The target is the enhanced entry protein EnhB from Legionella.

Target sequence: MKTTIRTNLGRAFLLSLLALGVANAAVENLEKKDKEKDDNKPPIGCRNVGYKFELETLHLLPGENDGDSQSMFVVHNLLTQPVNLFQMRSDESSRSTYLNHVLGAREWGVLSTSEKLVRFICTVADKKSLYGKVVDCSQSLQVCEYTNVRYGLNNRGNFWLANSSTKGGASSAIVHYGIIPGN

Starting binder, a minibinder of 69 residues: MKTDNELAIDFIQAETDEPIRDPKKVPPQDLIDFIEQVLEKFNLSEEEKEKIKKLLEITKEVLEEVKKQ

Predicted starting complex, target first:
């Protein structure tokens, strides 16, 4: 009787520990999925408009802007590798070629532009090559737009404002450079 | 209005001028590798492929010249 009781108690204890381990792993996995989903959501007030993916490329098509205000785009690199954005030239704009940019792994970039159309080729950065490996922008990037962004007399122009490793850093850069109406 | 393929060709053409000026800034081999990826991944017409292949051959010639120096 004593040996049987001890064996059953020991077995139940070990099974209970294993069940706790499996439950903890399942809970951790659920929390990871929820956090990943929230991290991929756009910043508050950033609309899923003003862009399209066409074939391998990204097109930025700023919406209507009042007065001196401009569009700002938040561009999020979904990959765990850096992505280069090579601007395809536009014959209609003398400023289009200086928007080439690199977003590090999972980084958030903020682009201000007064152009009617900005187009990019995406590549995965490669230390061995200037251009890297061409990839589909739609598989690499999330994009959203703020319109009517105001930042004194300096909100006109075409430039990357910031890169941030976090969504909060990107939001702080936007607030630092301008006032976003209607958020 | 230029298509994405036409703009990609214009980009490559502008980049093919750079290895002649400064092969350390734009290595010819790196540009060759990029052009070959565009040929593979973009949905190009036969005319567009021919334009890009000419630019590829020019860049290969630059690579050979740089190697001689």
């Amino acid at each position: 009787m004593k040996t049987t009781i001890r064996t059953n108690l020991g077995r139940a204890f070990l099974l209970s520990l294993l069940a706790l381990g499996v439950a903890n792993a399942a809970v951790e996995n659920l929390e990871k999925k929820d956090k990943e989903k929230d991290d991929n959501k756009p910043p508050i007030g950033c609309r899923n408009v003003g862009y399209k993916f066409e074939l391998e490329t990204l097109h930025l098509l700023p919406g209507e802007n009042d007065g001196d205000s401009q569009s700002m785009f938040v561009v999020h690199n979904l990959l765990t590798q850096p992505v280069n954005l090579f601007q395809m030239r536009s014959d209609e704009s003398s400023r289009s070629t200086y928007l080439n940019h690199v977003l590090g792994a999972r980084e958030w970039g903020v682009l201000s532009t007064s152009e009617k159309l900005v187009r990019f080729i995406c590549t995965v950065a490669d230390k061995k090559s200037l251009y890297g490996k061409v990839v589909d922008c739609s598989q690499s990037l999330q994009v959203c737009e703020y319109t009517n962004v105001r930042y004194g007399l300096n909100n006109r122009g075409n430039f990357w404002l910031a890169n941030s490793s976090t969504k909060g850093g990107a939001s702080s850069a936007i607030v630092h450079y301008g006032i976003i109406p209607g958020n | 209005m230029k298509t994405d393929n036409e703009l990609a060709i214009d980009f490559i053409q502008a980049e093919t001028d750079e290895p002649i000026r400064d092969p350390k800034k734009v290595p010819p081999q790196d540009l060759i590798d990029f052009i070959e990826q565009v040929l593979e991944k973009f949905n190009l017409s036969e005319e567009e492929k021919e334009k890009i292949k000419k630019l590829l051959e020019i860049t290969k010639e630059v690579l050979e010249e740089v190697k001689k120096q």

Everything said here about structure and binding, outcomes included, was computed by structure prediction, and none of it was measured.

Trial 1 made the substitution F34A, replacing the binder's Phe34, in helix 2, with alanine. The variant scored below the starting design, which therefore stayed the running best. Neither the starting design nor the variant had a pose clear enough to trust, so no contact could be assigned to either side chain. What is certain is the chemistry of the swap: alanine keeps the helix but gives up a large aromatic ring. The loss of that greasy surface may be what counted, whether against the target or within the binder itself.

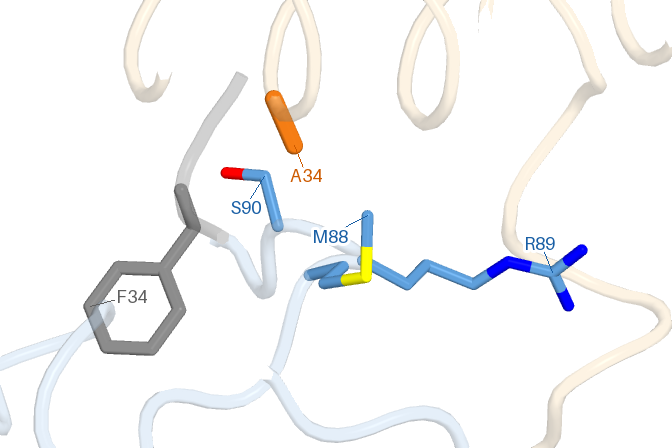
F34A in close-up, with the old side chain in gray, the new one in orange and the target's Met88, Arg89 and Ser90 in blue, the old binder laid onto the new pose. Here and below, any dashes link polar atoms that lie close in one sampled model; a bond that most other predictions lack is treated as absent in the text.

Trial 2 returned to the starting design and tried F42A, the same kind of truncation in the loop that follows helix 2. It was computed to be unfavorable, and Phe42 was kept. Again there was no dependable pose before or after, so the result could not be traced to a target residue. As with Phe34, the substitution removed an aromatic ring and left only a methyl group, and lost hydrophobic surface is the simplest guess at a cause.

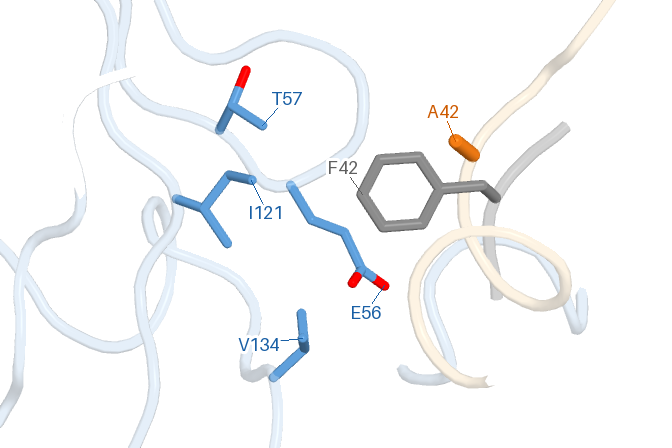
F42A in close-up, with the target's Glu56, Thr57, Ile121 and Val134 drawn.

Trial 3 was D30E, near the start of helix 2. This substitution was predicted to be harmful, and the running best did not change. Aspartate and glutamate carry the same negative charge, but glutamate is one carbon longer. If charge alone mattered here, the two should have behaved alike, so the outcome hints that length matters at this position. With no reliable pose for either version, that remained a hint.

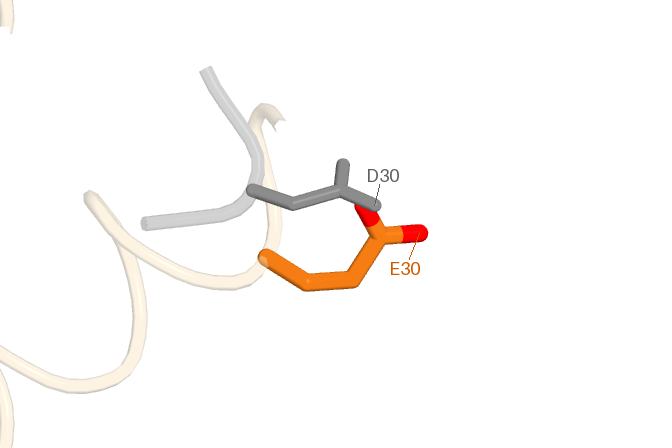
D30E in close-up, the old binder laid onto the new pose, with no target residue close enough to be drawn.

Trial 4 tested K41Q, at the end of helix 2. The variant scored below the running best and was set aside. Glutamine is polar and can still form hydrogen bonds, but it is shorter than lysine and has no positive charge. Either difference could lie behind the drop, and the uncertain poses did not help to choose between them.

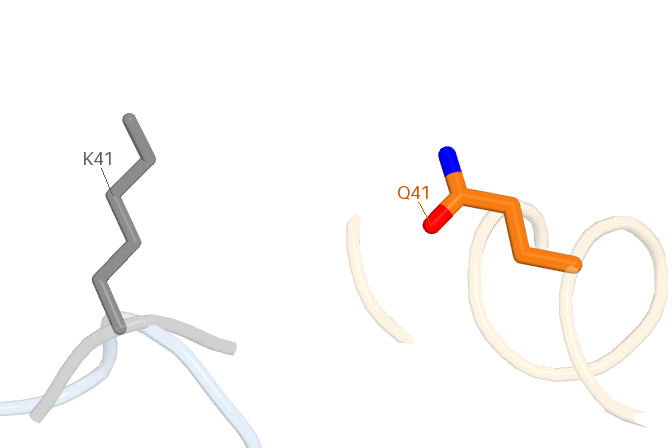
K41Q in close-up, the old binder laid onto the new pose, with no target residue close enough to be drawn.

Trial 5 moved to the binder's N-terminal loop with K2A. It too was computed to be unfavorable, so Lys2 stayed. The substitution took away a long, positively charged side chain and put a very small one in its place. No contact could be read with confidence for either residue, which leaves the reason open.

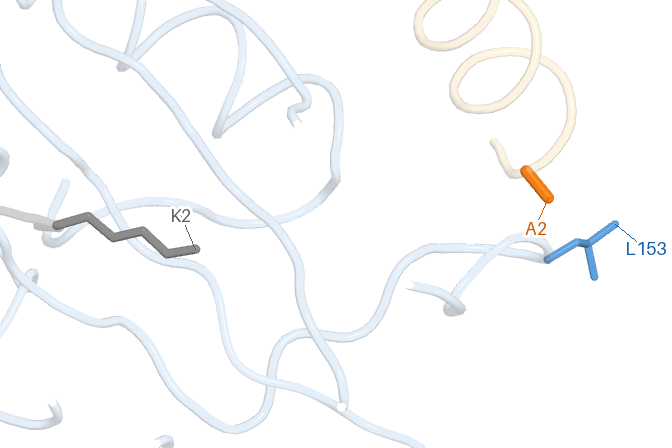
K2A in close-up, the old binder laid onto the new pose, with the target's Leu153 drawn.

Trial 6 combined two substitutions, F34K + F42L, at the positions already tested with alanine. The pair was predicted to be harmful, and both phenylalanines were retained. Position 34 went from aromatic to charged, while position 42 kept a hydrophobic side chain but lost its ring. Because the two were changed together, the loss cannot be divided between them. Still, it agrees with the two alanine trials, in which each phenylalanine was replaced alone and the variant fell behind.

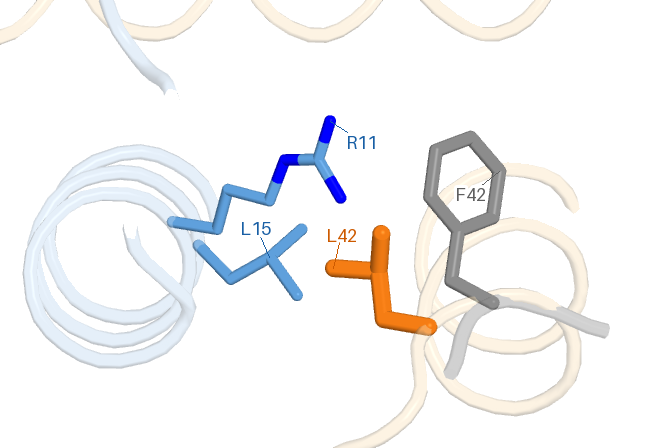
The F42L part of the pair in close-up, the old binder laid onto the new pose, with the target's Arg11 and Leu15 drawn.

Trial 7 was another pair, E15I + D30Y, one substitution in helix 1 and one in helix 2. It scored below the running best, and neither was carried forward. Both exchanged a negatively charged side chain for a larger or greasier uncharged one, so the binder lost two acidic groups at once. That loss may have mattered, but the trial cannot say which position was responsible, and the poses were too unsure to show any contact.

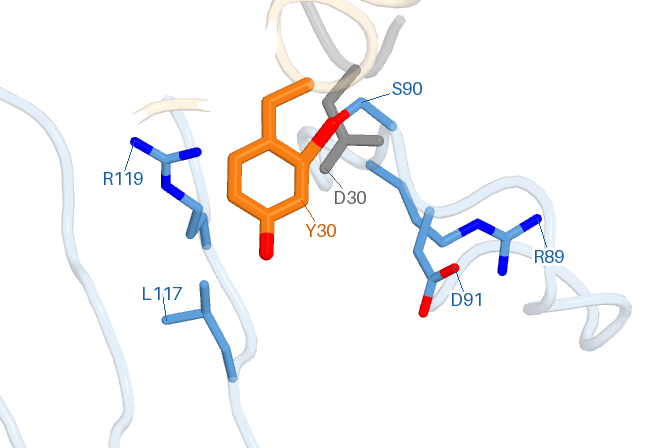
The D30Y part of the pair in close-up, the old binder laid onto the new pose, with the target's Arg89, Ser90, Asp91, Leu117 and Arg119 drawn.

Trial 8 made a much quieter change, L7I in helix 1. Even so, it was computed to be unfavorable, and Leu7 remained. Leucine and isoleucine have the same number of atoms and similar greasiness; they differ in where the side chain branches. The result therefore suggests sensitivity to shape rather than to hydrophobicity, although no trustworthy pose was available to show what the shape had to fit.

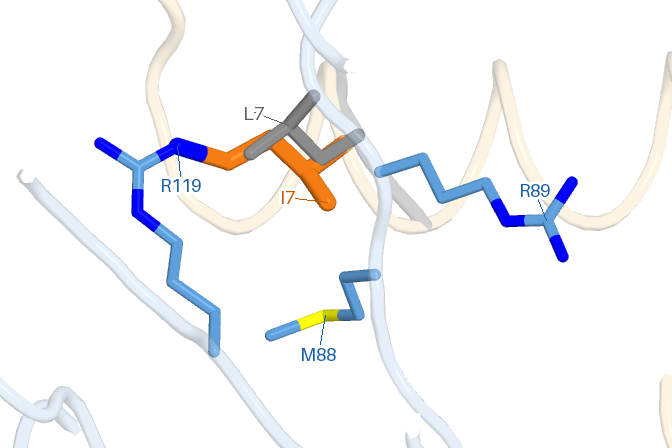
L7I in close-up, with the target's Met88, Arg89 and Arg119 drawn.

Trial 9 came back to position 34 with F34Y. The variant scored below the running best, and phenylalanine was kept once more. Tyrosine preserves the ring and adds a single hydroxyl group, so the loss of aromaticity cannot explain this result. The added polar group is the likelier problem, perhaps because the ring's surroundings are greasy, but the contacts were still unresolved.

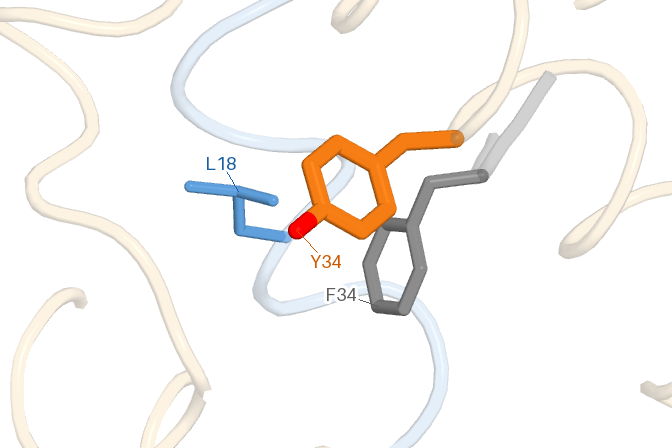
F34Y in close-up, the old binder laid onto the new pose, with the target's Leu18 drawn.

Trial 10 put the same question to the loop, with F42Y. This was predicted to be harmful as well, so the running best was unchanged. Here too the ring survived and only a hydroxyl was added. Taken with F42A, the result suggests that position 42 favors a ring without a polar group, though neither pose was firm enough to show why.

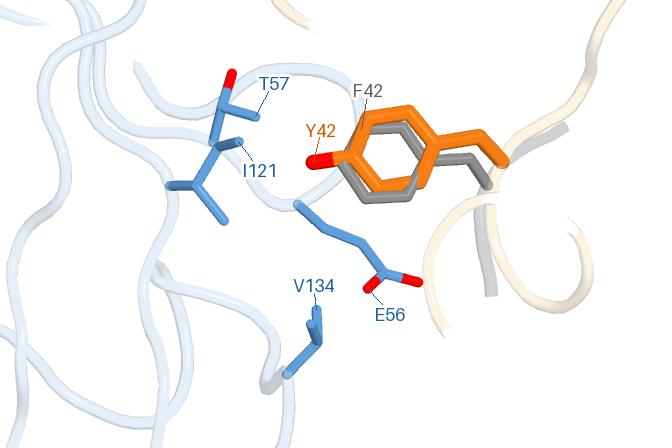
F42Y in close-up, with the target's Glu56, Thr57, Ile121 and Val134 drawn.

Trial 11 paired F11L in helix 1 with Q37Y in helix 2. The double variant was computed to be unfavorable, and both original residues stayed. One substitution removed an aromatic ring; the other traded a flexible polar side chain for a bulky aromatic one. Either or both could have done the damage, and without a dependable pose nothing separates them.

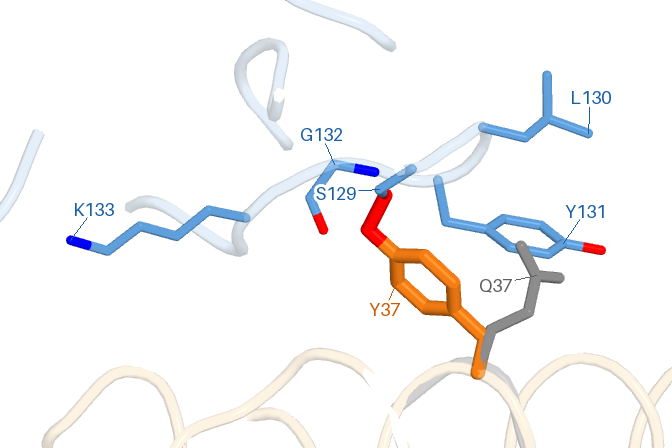
The Q37Y part of the pair in close-up, the old binder laid onto the new pose, with the target's Ser129, Leu130, Tyr131, Gly132 and Lys133 drawn.

Trial 12 tested A8V in helix 1. It scored above the starting design and became the new running best, so Val8 was carried into every later trial. The variant also had a pose that could be read with some confidence, in which Val8 rested against the target's Ile121. Valine offers more hydrophobic surface than alanine, and a greasy partner such as isoleucine suits it. Since Ala8 had no clear pose, a direct comparison of old and new contacts is not possible.

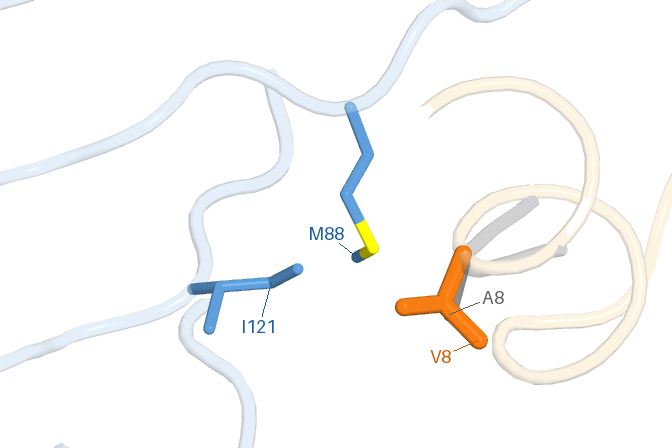
A8V in close-up, with the target's Met88 and Ile121 drawn.

Trial 13 built on that design with K25L + F34Y, the first in the loop before helix 2 and the second in helix 2. The pair scored far below the running best and was dropped. Before the change, Lys25 made only a marginal contact with the target's Leu130, while Phe34 lay against Tyr131 and Val134. Afterwards the pose was no longer reliable. A tyrosine hydroxyl may sit poorly in the hydrophobic setting around Phe34, in keeping with the earlier setback for F34Y alone, but the share owed to K25L is unknown.

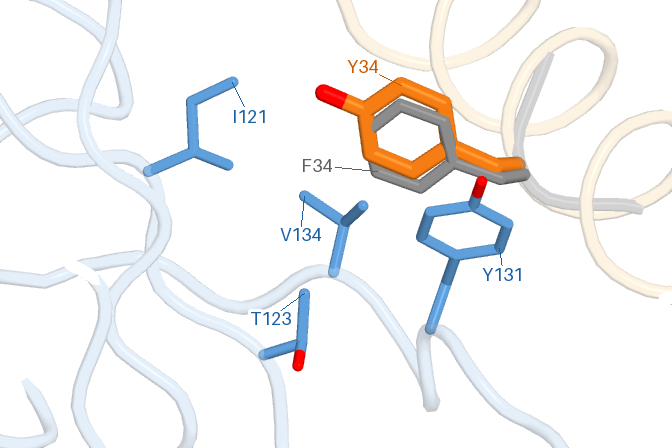
The F34Y part of the pair in close-up, the variant laid onto the earlier design's pose, with the target's Ile121, Thr123, Tyr131 and Val134 drawn.

Trial 14 was E47D, in helix 3. It was predicted to be harmless: the variant scored about level with the running best, which was left as it was. Neither Glu47 nor Asp47 held a lasting contact with the target. The charge was also preserved, so a small change in length away from the interface would be expected to matter little.

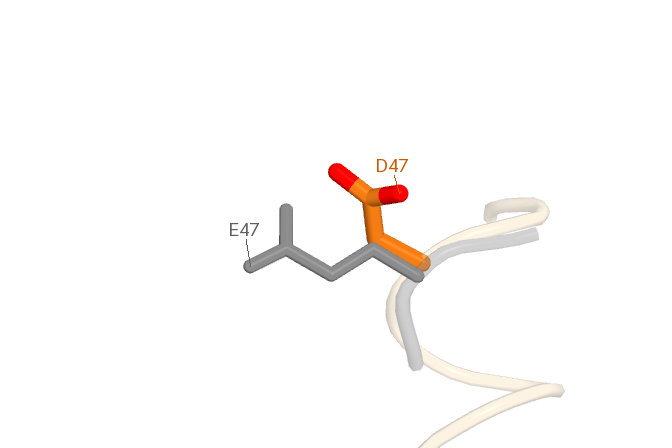
E47D in close-up, with no target residue close enough to be drawn.

Trial 15 made the substitution T16V in helix 1. It scored far above the running best and replaced it, so Val16 joined Val8 in the design. The contacts do not explain this large gain, because neither Thr16 nor Val16 touched the target steadily. Valine is close to threonine in size but has a methyl group in place of the hydroxyl. A benefit to the binder's own folding is possible, but nothing here shows it.

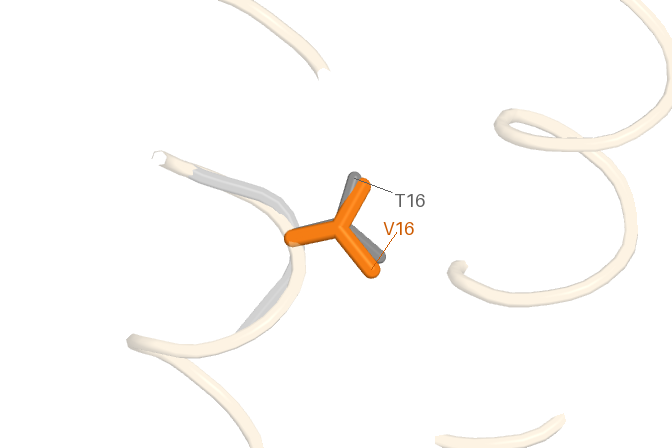
T16V in close-up, with no target residue close enough to be drawn.

Trial 16 combined L31V, in helix 2, with a second use of E47D in helix 3. The pair was computed to be favorable, and both substitutions were adopted. Leu31 had lain against the target's Tyr131, and Val31 did the same, so the smaller hydrophobic side chain kept its partner. Position 47 again had no steady contact. As E47D alone had made almost no difference, L31V probably brought most of the gain, although that earlier test was made before T16V was present.

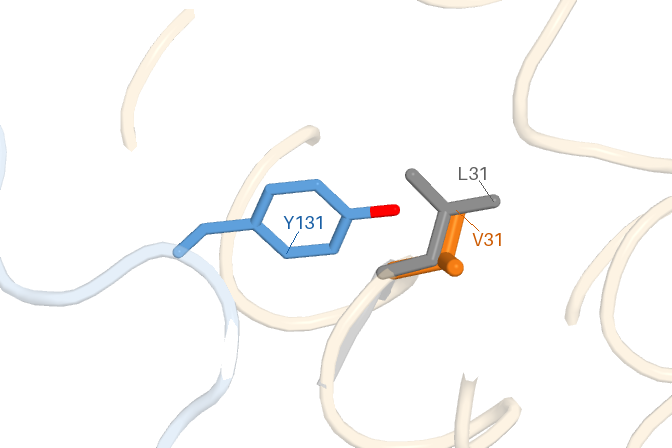
The L31V part of the pair in close-up, with the target's Tyr131 drawn.

The best design overall was the one from trial 16, which carries A8V, T16V, L31V and E47D and scored far above the starting binder.

Final binder: MKTDNELVIDFIQAEVDEPIRDPKKVPPQDVIDFIEQVLEKFNLSEDEKEKIKKLLEITKEVLEEVKKQ

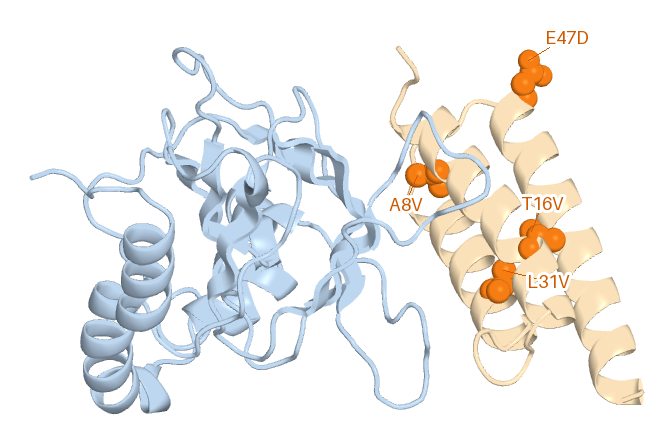
The whole final complex, with the target in pale blue, the binder in pale orange and the side chains that differ from the start as orange spheres.

The final pose is a confident one, and it shows what this target is predicted to want. Helix 1 should bring an acid at position 4, where Asp4 forms a salt bridge with Arg119 and hydrogen bonds with Thr57 and His59. Next come hydrophobic side chains: Leu7 against Met88, Ser90 and Arg119, and Phe11 against Phe86 and Tyr131. Glu15 then hydrogen-bonds to Tyr131. The predictions favor leucine over isoleucine at 7; the cautions against F11L and E15I are weaker, since each was tested only in a pair.

Helix 2 should offer a small hydrophobic residue at 31 and an unmodified phenylalanine at 34, both facing Tyr131, with Phe34 also reaching Val134. Alanine and tyrosine each lost ground at 34, so both the ring and its lack of a hydroxyl seem to matter. Around them, polar side chains hydrogen-bond to the target's backbone: Asp30 at Leu130, Gln37 at Gly132 and Val134, and Lys41 at Val134. Keep aspartate rather than glutamate at 30 and lysine rather than glutamine at 41; a tyrosine at 30 or 37 is best avoided, though only pairs tested it. At 42, a plain phenylalanine against Glu56 and Thr57 is favored over alanine or tyrosine. Lys2 bonds to Arg119 through its own backbone, so the cost of K2A remains unexplained. Finally, positions 8 and 16 are predicted to favor valine, even though Val16 makes no steady contact and Val8 is not among the main contacts of the final pose.